# Substitutions in a nanobody designed against Phytoplasma ribonuclease P protein

The target is the ribonuclease P protein component from Phytoplasma: MKKKFIIKKDIDISNILKLKKSIGNPFFVLYYSKNKNQTHFKFALSIGKKYGKAYERNLIKRRLRMIIHEFHILIDFKISFVLVIKPKAKNLTFQQIKEDFFILLKKSNLII

The starting nanobody, numbered sequentially along its chain, is: EVQLVESGGGLVQAGGSLRLSCVASGIDISNLPMAWYRQPPGNERDWVATIYKDRTGYADSVKGRFTVSRDNAKNTLYLQMNSLEPEDTATYYCWDMTNNIWGQGTLVTVSS

Computed backbone of the complex, before any changes:
């Protein structure tokens, strides 16, 4: 289930980033595009080494995949998005990540 | 003032059923994304179900056993829990995701 929601090709990630359609805050930047031919939303997570150690980067990515799954019925199926994770997000609790991500989805008009 | 009040928890034997209620006041929840979470003793809150409009989503651990629903006339969110297992023992919370309001929780204990 989770694998079909993941953007598979680096070129597709690159194309979303090039559009410059984004909303950000101190913790995340959400880039997005619309694809009228897709049957479910797709996403990718982007994180730099300045965030922290490998296990720390893997932890926040795991948490965000869980949150995206918990919110999946809310997300417009025609949307592809890239969530860029900024170093300050390391200081957030799991619940704070959920609340902040929901606000970003709402502001981006990605909720149906 | 917006409030969510859960009820319907209690002690039940394995294989039994309960229906939880979450009554909202101060806000109309009929078109808001709403969720059920649970906190097992000594653990973090786990996602159970999400409802938005006519869409529902469930954690894998409860699929086929639990049903989330809404009665708009009563401004109430429900969780029908069937085929209960001891692992379902937890305090159950409802969440108004838009206003970031949680209820106080209702305890469900499933005995073997």

All structures and outcomes here come from computer prediction, not from laboratory measurement.

## G57Q/W95V

What happens when the starting nanobody takes G57Q/W95V?

It is expected to be a much weaker binder. Originally, Trp95 in CDR3 rests against target Phe71, and Gly57 in CDR2 grazes target His72 and Ile73. The variant cannot be placed reliably on the target. Losing the large aromatic ring may matter, but either substitution could be responsible.

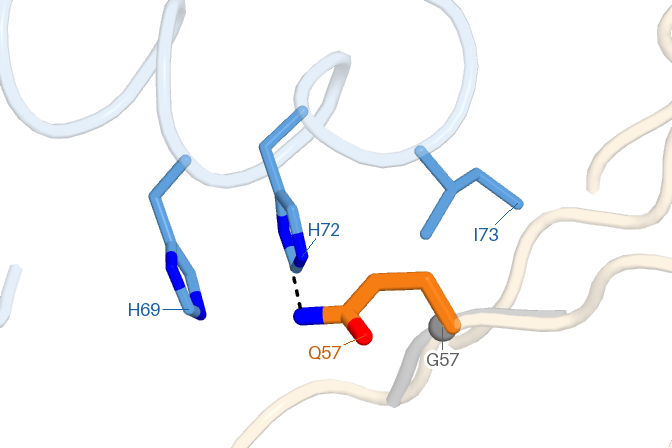
G57Q beside target His69, His72 and Ile73, with old side chains in gray, new ones in orange and target residues in blue. Only one of the repeated predictions is pictured each time, with dashes for its possible hydrogen bonds; the description keeps to bonds found in a majority of the models.

## P33Q/R55S

How does the starting design respond to P33Q/R55S?

Predicted binding weakens sharply. In CDR1, Gln33 keeps the proline's contacts with target Leu74 and Phe102 and adds Ile111, though it brings a polar amide to a greasy patch. In CDR2, Arg55 lay against target Ile73 and Ile112, whereas the short serine only brushes Ile73. Both changes plausibly contribute.

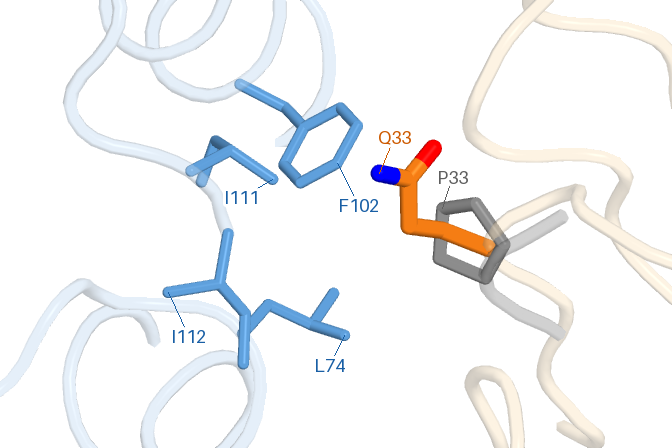
P33Q with target Leu74, Phe102, Ile111 and Ile112.

## T50H/T56K

What does T50H/T56K do in CDR2?

The pair is predicted to weaken binding greatly. Thr50 hydrogen-bonds to the backbone of target Glu70 and sits against Ile73, which the binder's Thr56 only skims. No dependable pose emerges for the variant. Histidine may be too bulky for the threonine's place, but the lysine's part is unknown.

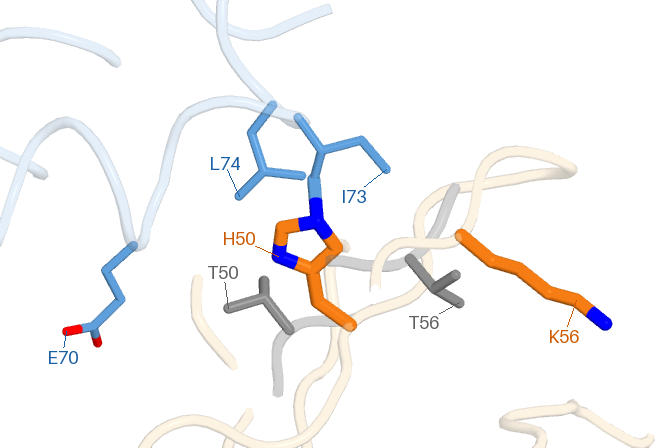
T50H/T56K near target Glu70, Ile73 and Leu74.

## T50S/K53Y

How does T50S/K53Y compare with the starting design?

This design is expected to be a weaker binder. Ser50 retains a hydroxyl, yet loses the hydrogen bond to target Glu70 and most of the contact with Ile73. Lys53 in CDR2 grazed target Ile112, while tyrosine finds no lasting partner. Threonine's methyl group may help position its hydroxyl, though the two effects cannot be separated.

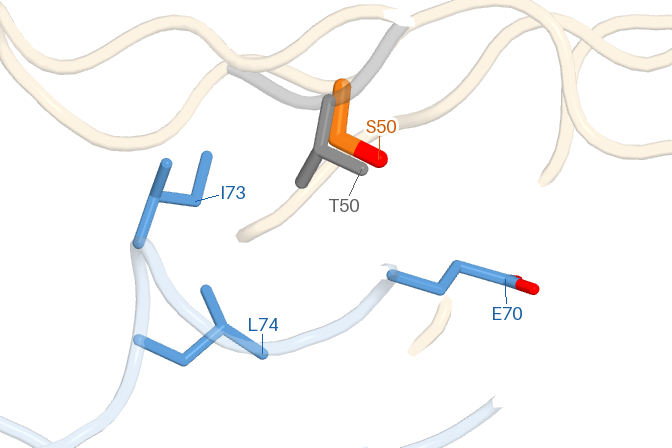
T50S beside target Glu70, Ile73 and Leu74.

## T56I/T98E

What comes of combining T56I in CDR2 with T98E in CDR3?

The combination is predicted to strengthen binding. Thr98 only brushed target Phe102 and Lys106, but the longer, negatively charged glutamate lies against Lys106 and forms a salt bridge with it. Ile56 skims target Ile73 as threonine did. The charge pair is the likelier explanation, although this design alone cannot establish that. Both substitutions carry forward in what is now the current lead.

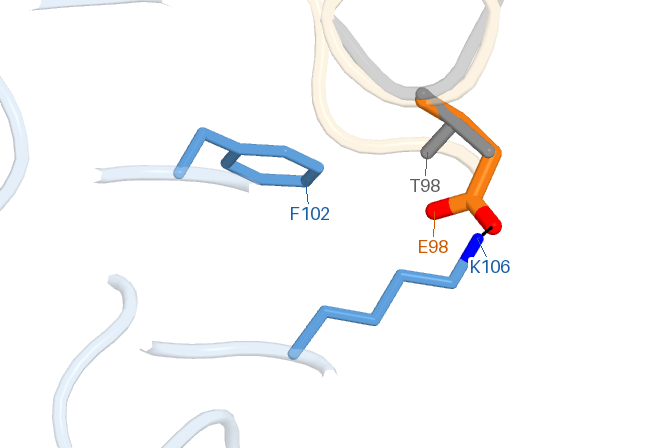
T98E with target Phe102 and Lys106.

## P33L

What is the effect of P33L on the current lead?

A much weaker binder is expected. Leucine meets target Leu74 and Phe102 just as proline did, but other contacts suffer: Thr50 loses its hydrogen bond to target Glu70, Trp95 leaves target Phe71, and Met97 leaves target Leu74. Hydrophobicity alone seems insufficient here, and the compact, rigid proline may let its neighbors seat properly.

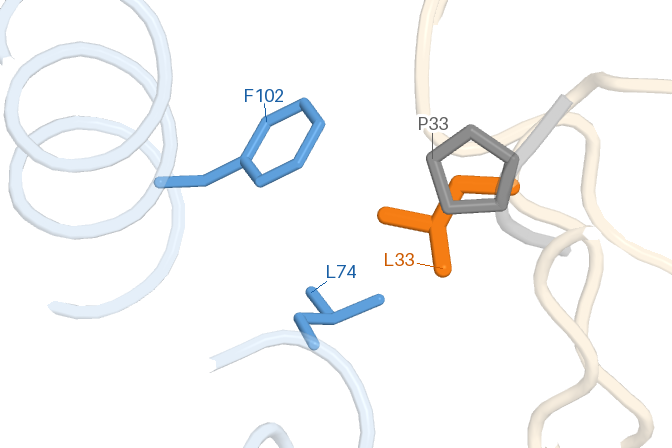
P33L against target Leu74 and Phe102.

## E98G

How does the current lead fare with E98G?

Removing the side chain is predicted to weaken binding. Gly98 hydrogen-bonds to target Lys106 through its backbone, but the salt bridge and side-chain packing are gone. Contacts gained elsewhere, including one between Trp95 and target Glu99, do not compensate. This single substitution supports a real role for the glutamate.

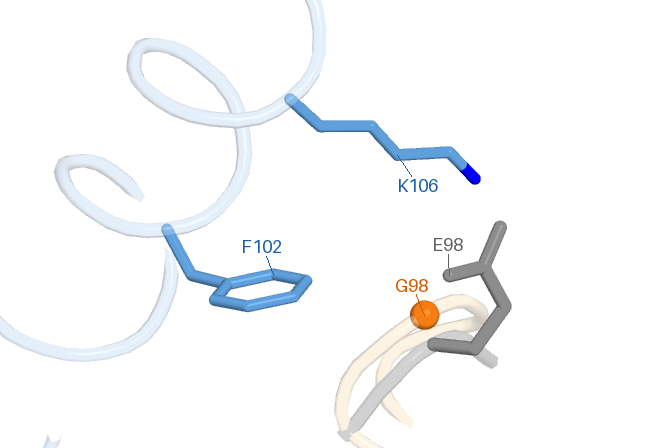
E98G near target Phe102 and Lys106.

## T50I/Y52P

What follows from placing T50I/Y52P in CDR2?

Binding is predicted to become far weaker. Ile50 touches more of the target, adding Phe71, but has no hydroxyl for the backbone of Glu70. Tyr52 lay against target Leu74 and Ile111 and hydrogen-bonded to the backbone of Ile112, whereas proline reaches only Ile73 and Leu74. The binder's Asp46 also approaches the like-charged target Glu70. Lost hydrogen bonds and repulsion may together outweigh the added packing.

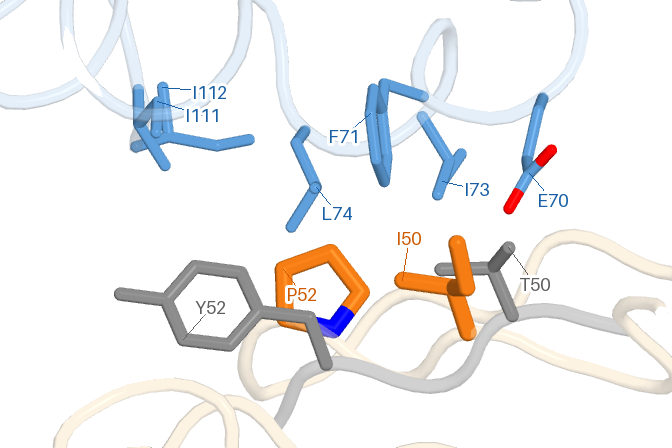
T50I/Y52P with target Glu70, Phe71, Ile73, Leu74, Ile111 and Ile112.

## T50R/G57S

Where does T50R/G57S leave the nanobody?

It is expected to be a much weaker binder than the current lead. Arginine replaces the small threonine tucked against target Glu70, Ile73 and Leu74, and serine adds a side chain near target His72. The complex has no trustworthy predicted arrangement. Crowding at position 50 is plausible, but the serine cannot be ruled out.

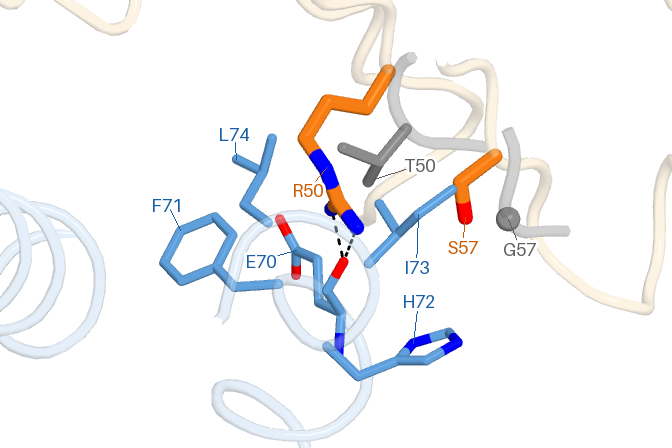
T50R/G57S beside target Glu70, Phe71, His72, Ile73 and Leu74.

## Y52E/R55A

What does Y52E/R55A change?

It is predicted to weaken binding substantially. Glu52 keeps contact with target Leu74 but gives up Ile111 and the hydrogen bond to Ile112. Ala55 only grazes target Ile73, losing the arginine's hydrogen bond to that backbone and its contact with Ile112. Together they probably loosen CDR2's hold on the target's hydrophobic C-terminus, a poor setting for an acidic side chain.

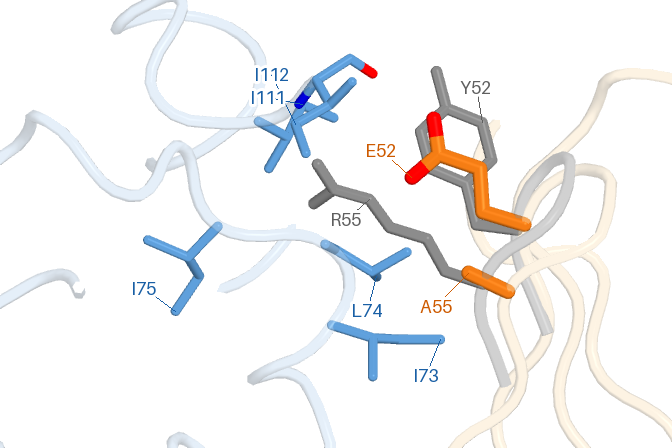
Y52E/R55A with target Ile73, Leu74, Ile75, Ile111 and Ile112.

## W95M

What happens with W95M in CDR3?

The result is expected to be a weaker binder. Tryptophan rested against target Phe71, while methionine makes no consistent target contact. Despite some gains elsewhere, the binder's Pro33, Tyr37 and Met97 lose packing with target Phe102, Glu70 and Leu74, respectively. The broad, rigid ring seems to support the interface in a way that a flexible chain cannot.

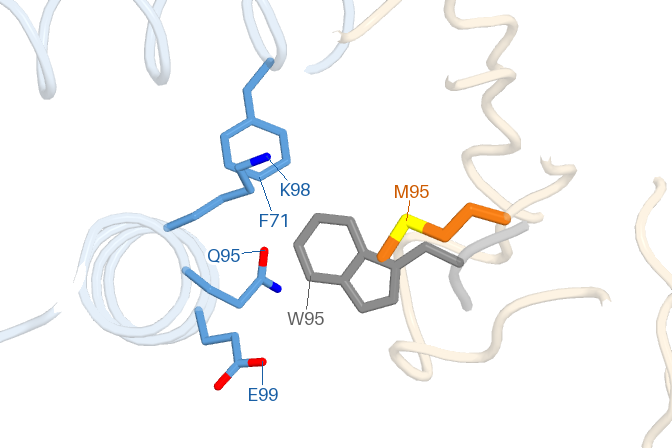
W95M near target Phe71, Gln95, Lys98 and Glu99.

## Y52F/I56P

How does Y52F/I56P affect the current lead?

Predicted binding drops steeply. Phe52 sits against target Leu74, Ile111 and Ile112, but lacks the hydroxyl and loses the hydrogen bond to Ile112. Pro56 skims target Ile73 as before, while neighboring Arg55 loses its packing there. The missing hydroxyl, a backbone constrained by proline, or both could explain the outcome.

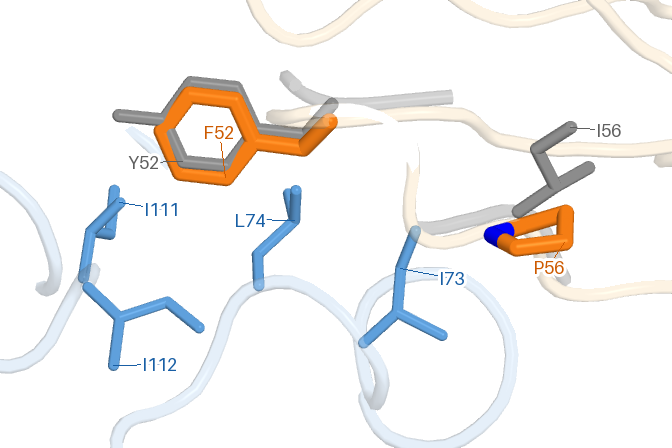
Y52F/I56P beside target Ile73, Leu74, Ile111 and Ile112.

## Y52I/G57Y

What is predicted for Y52I/G57Y?

This design is expected to be a far weaker binder. Isoleucine cannot reproduce the tyrosine's side-chain hydrogen bond to target Ile112, and Tyr57 adds a large ring where glycine grazed target His72 and Ile73. The prediction settles on no reliable pose, so the new contacts and each substitution's share remain unknown.

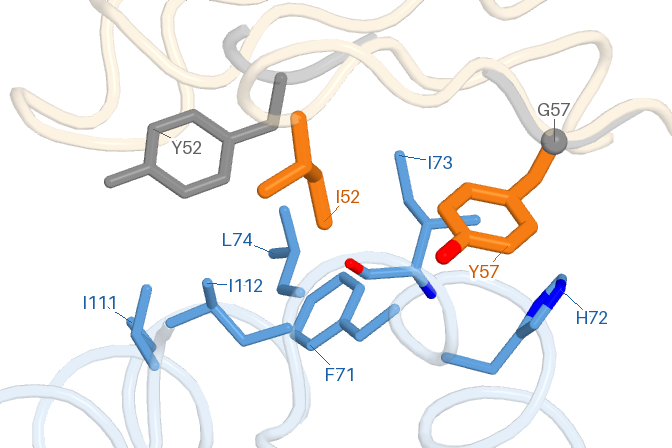
Y52I/G57Y laid onto the earlier design's pose, with target Phe71, His72, Ile73, Leu74, Ile111 and Ile112.

## I56V

What does I56V do on its own?

Predicted binding is essentially unchanged. Valine, like isoleucine, makes only glancing contact with target Ile73, so trimming a carbon appears to cost little at this peripheral position. The current lead keeps Ile56.

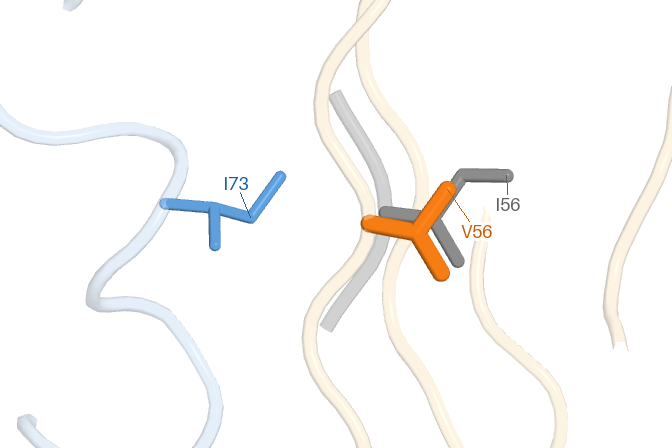
I56V next to target Ile73.

## G57D

How does G57D compare with the current lead?

It is expected to bind about as strongly. Aspartate turns glycine's faint contact with target His72 into packing and a hydrogen bond, and the binder's Glu44 gains a salt bridge with target Arg63. The contacts do not explain why these gains bring no benefit. Position 57 evidently can accept a side chain, but the current lead retains glycine.

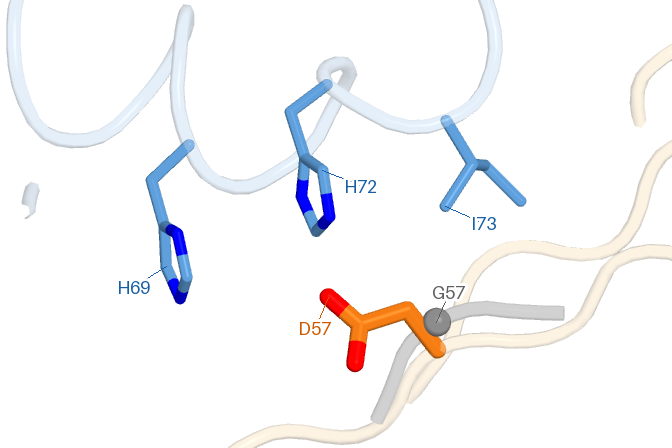
G57D with target His69, His72 and Ile73.

## E98I

What does the current lead make of E98I?

The substitution is predicted to weaken binding severely. The salt bridge to target Lys106 disappears and the pose shifts, with Ile98 lying against target Phe71 and Phe102 and hydrogen-bonding through its backbone to target Gln95. Framework residues Tyr37 and Trp47 lose their hold on target Glu70. The hydrophobic side chain may draw CDR3 toward the aromatic patch at the framework's expense.

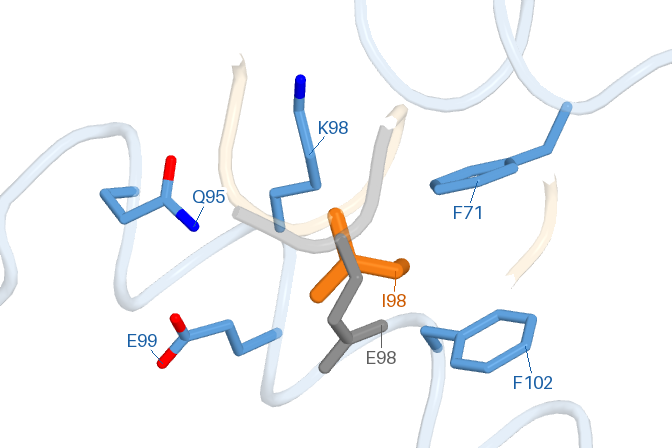
E98I with the old binder laid onto the new pose, showing target Phe71, Gln95, Lys98, Glu99 and Phe102.

## M97I

What is the outcome of M97I in CDR3?

The design is expected to be a stronger binder. Methionine touched target Phe71, Leu74 and Phe102, and isoleucine keeps both aromatic partners while giving up Leu74. Meanwhile, Glu98 gains contact with target Phe102, and Trp47 with target His69. The stiffer, branched side chain may seat the loop more snugly. M97I carries forward into the current lead.

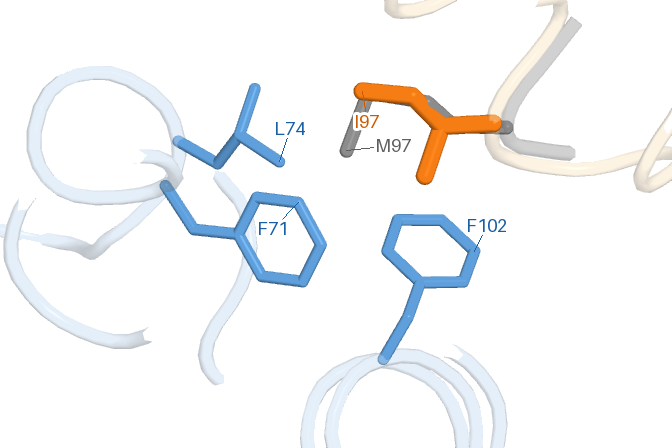
M97I beside target Phe71, Leu74 and Phe102.

## T56I/M97I/T98E

Which design comes out best overall?

The nanobody carrying T56I/M97I/T98E has a confidently modelled interface and is expected to be a much stronger binder than the starting design.

Its sequence is: EVQLVESGGGLVQAGGSLRLSCVASGIDISNLPMAWYRQPPGNERDWVATIYKDRIGYADSVKGRFTVSRDNAKNTLYLQMNSLEPEDTATYYCWDIENNIWGQGTLVTVSS

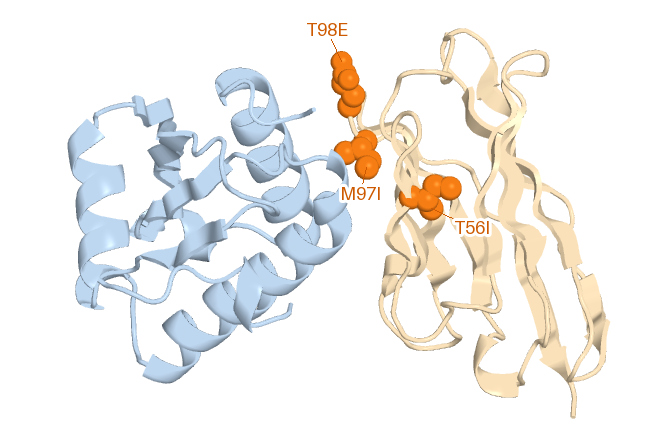
The whole final complex, with the target in pale blue, the binder in pale orange and the side chains that differ from the start as orange spheres.

What does this target want from a binder?

The predictions favor closely fitting hydrophobic residues over the target's Phe71, Leu74 and Phe102: a compact proline at binder position 33, a broad tryptophan at 95 and a branched isoleucine at 97. Beside them, they favor glutamate at 98 to pair with target Lys106.

In CDR2, they favor keeping Thr50, Tyr52 and Arg55, which combine packing with hydrogen bonds to the target's backbone at Glu70, Ile112 and Ile73, respectively. That evidence is less direct, since these residues are only ever replaced alongside another substitution. Framework Tyr37 and Trp47 meet target Glu70, and Asn100 in CDR3 hydrogen-bonds to target Glu99, though none is varied. Position 56 accepts isoleucine or valine, and 57 accepts glycine or aspartate.

The predictions argue against leucine at 33, methionine at 95, glycine or isoleucine at 98, and changes that strip CDR2 of its hydrogen bonds. Extra contacts are not enough in themselves, particularly when they come at the cost of those around them.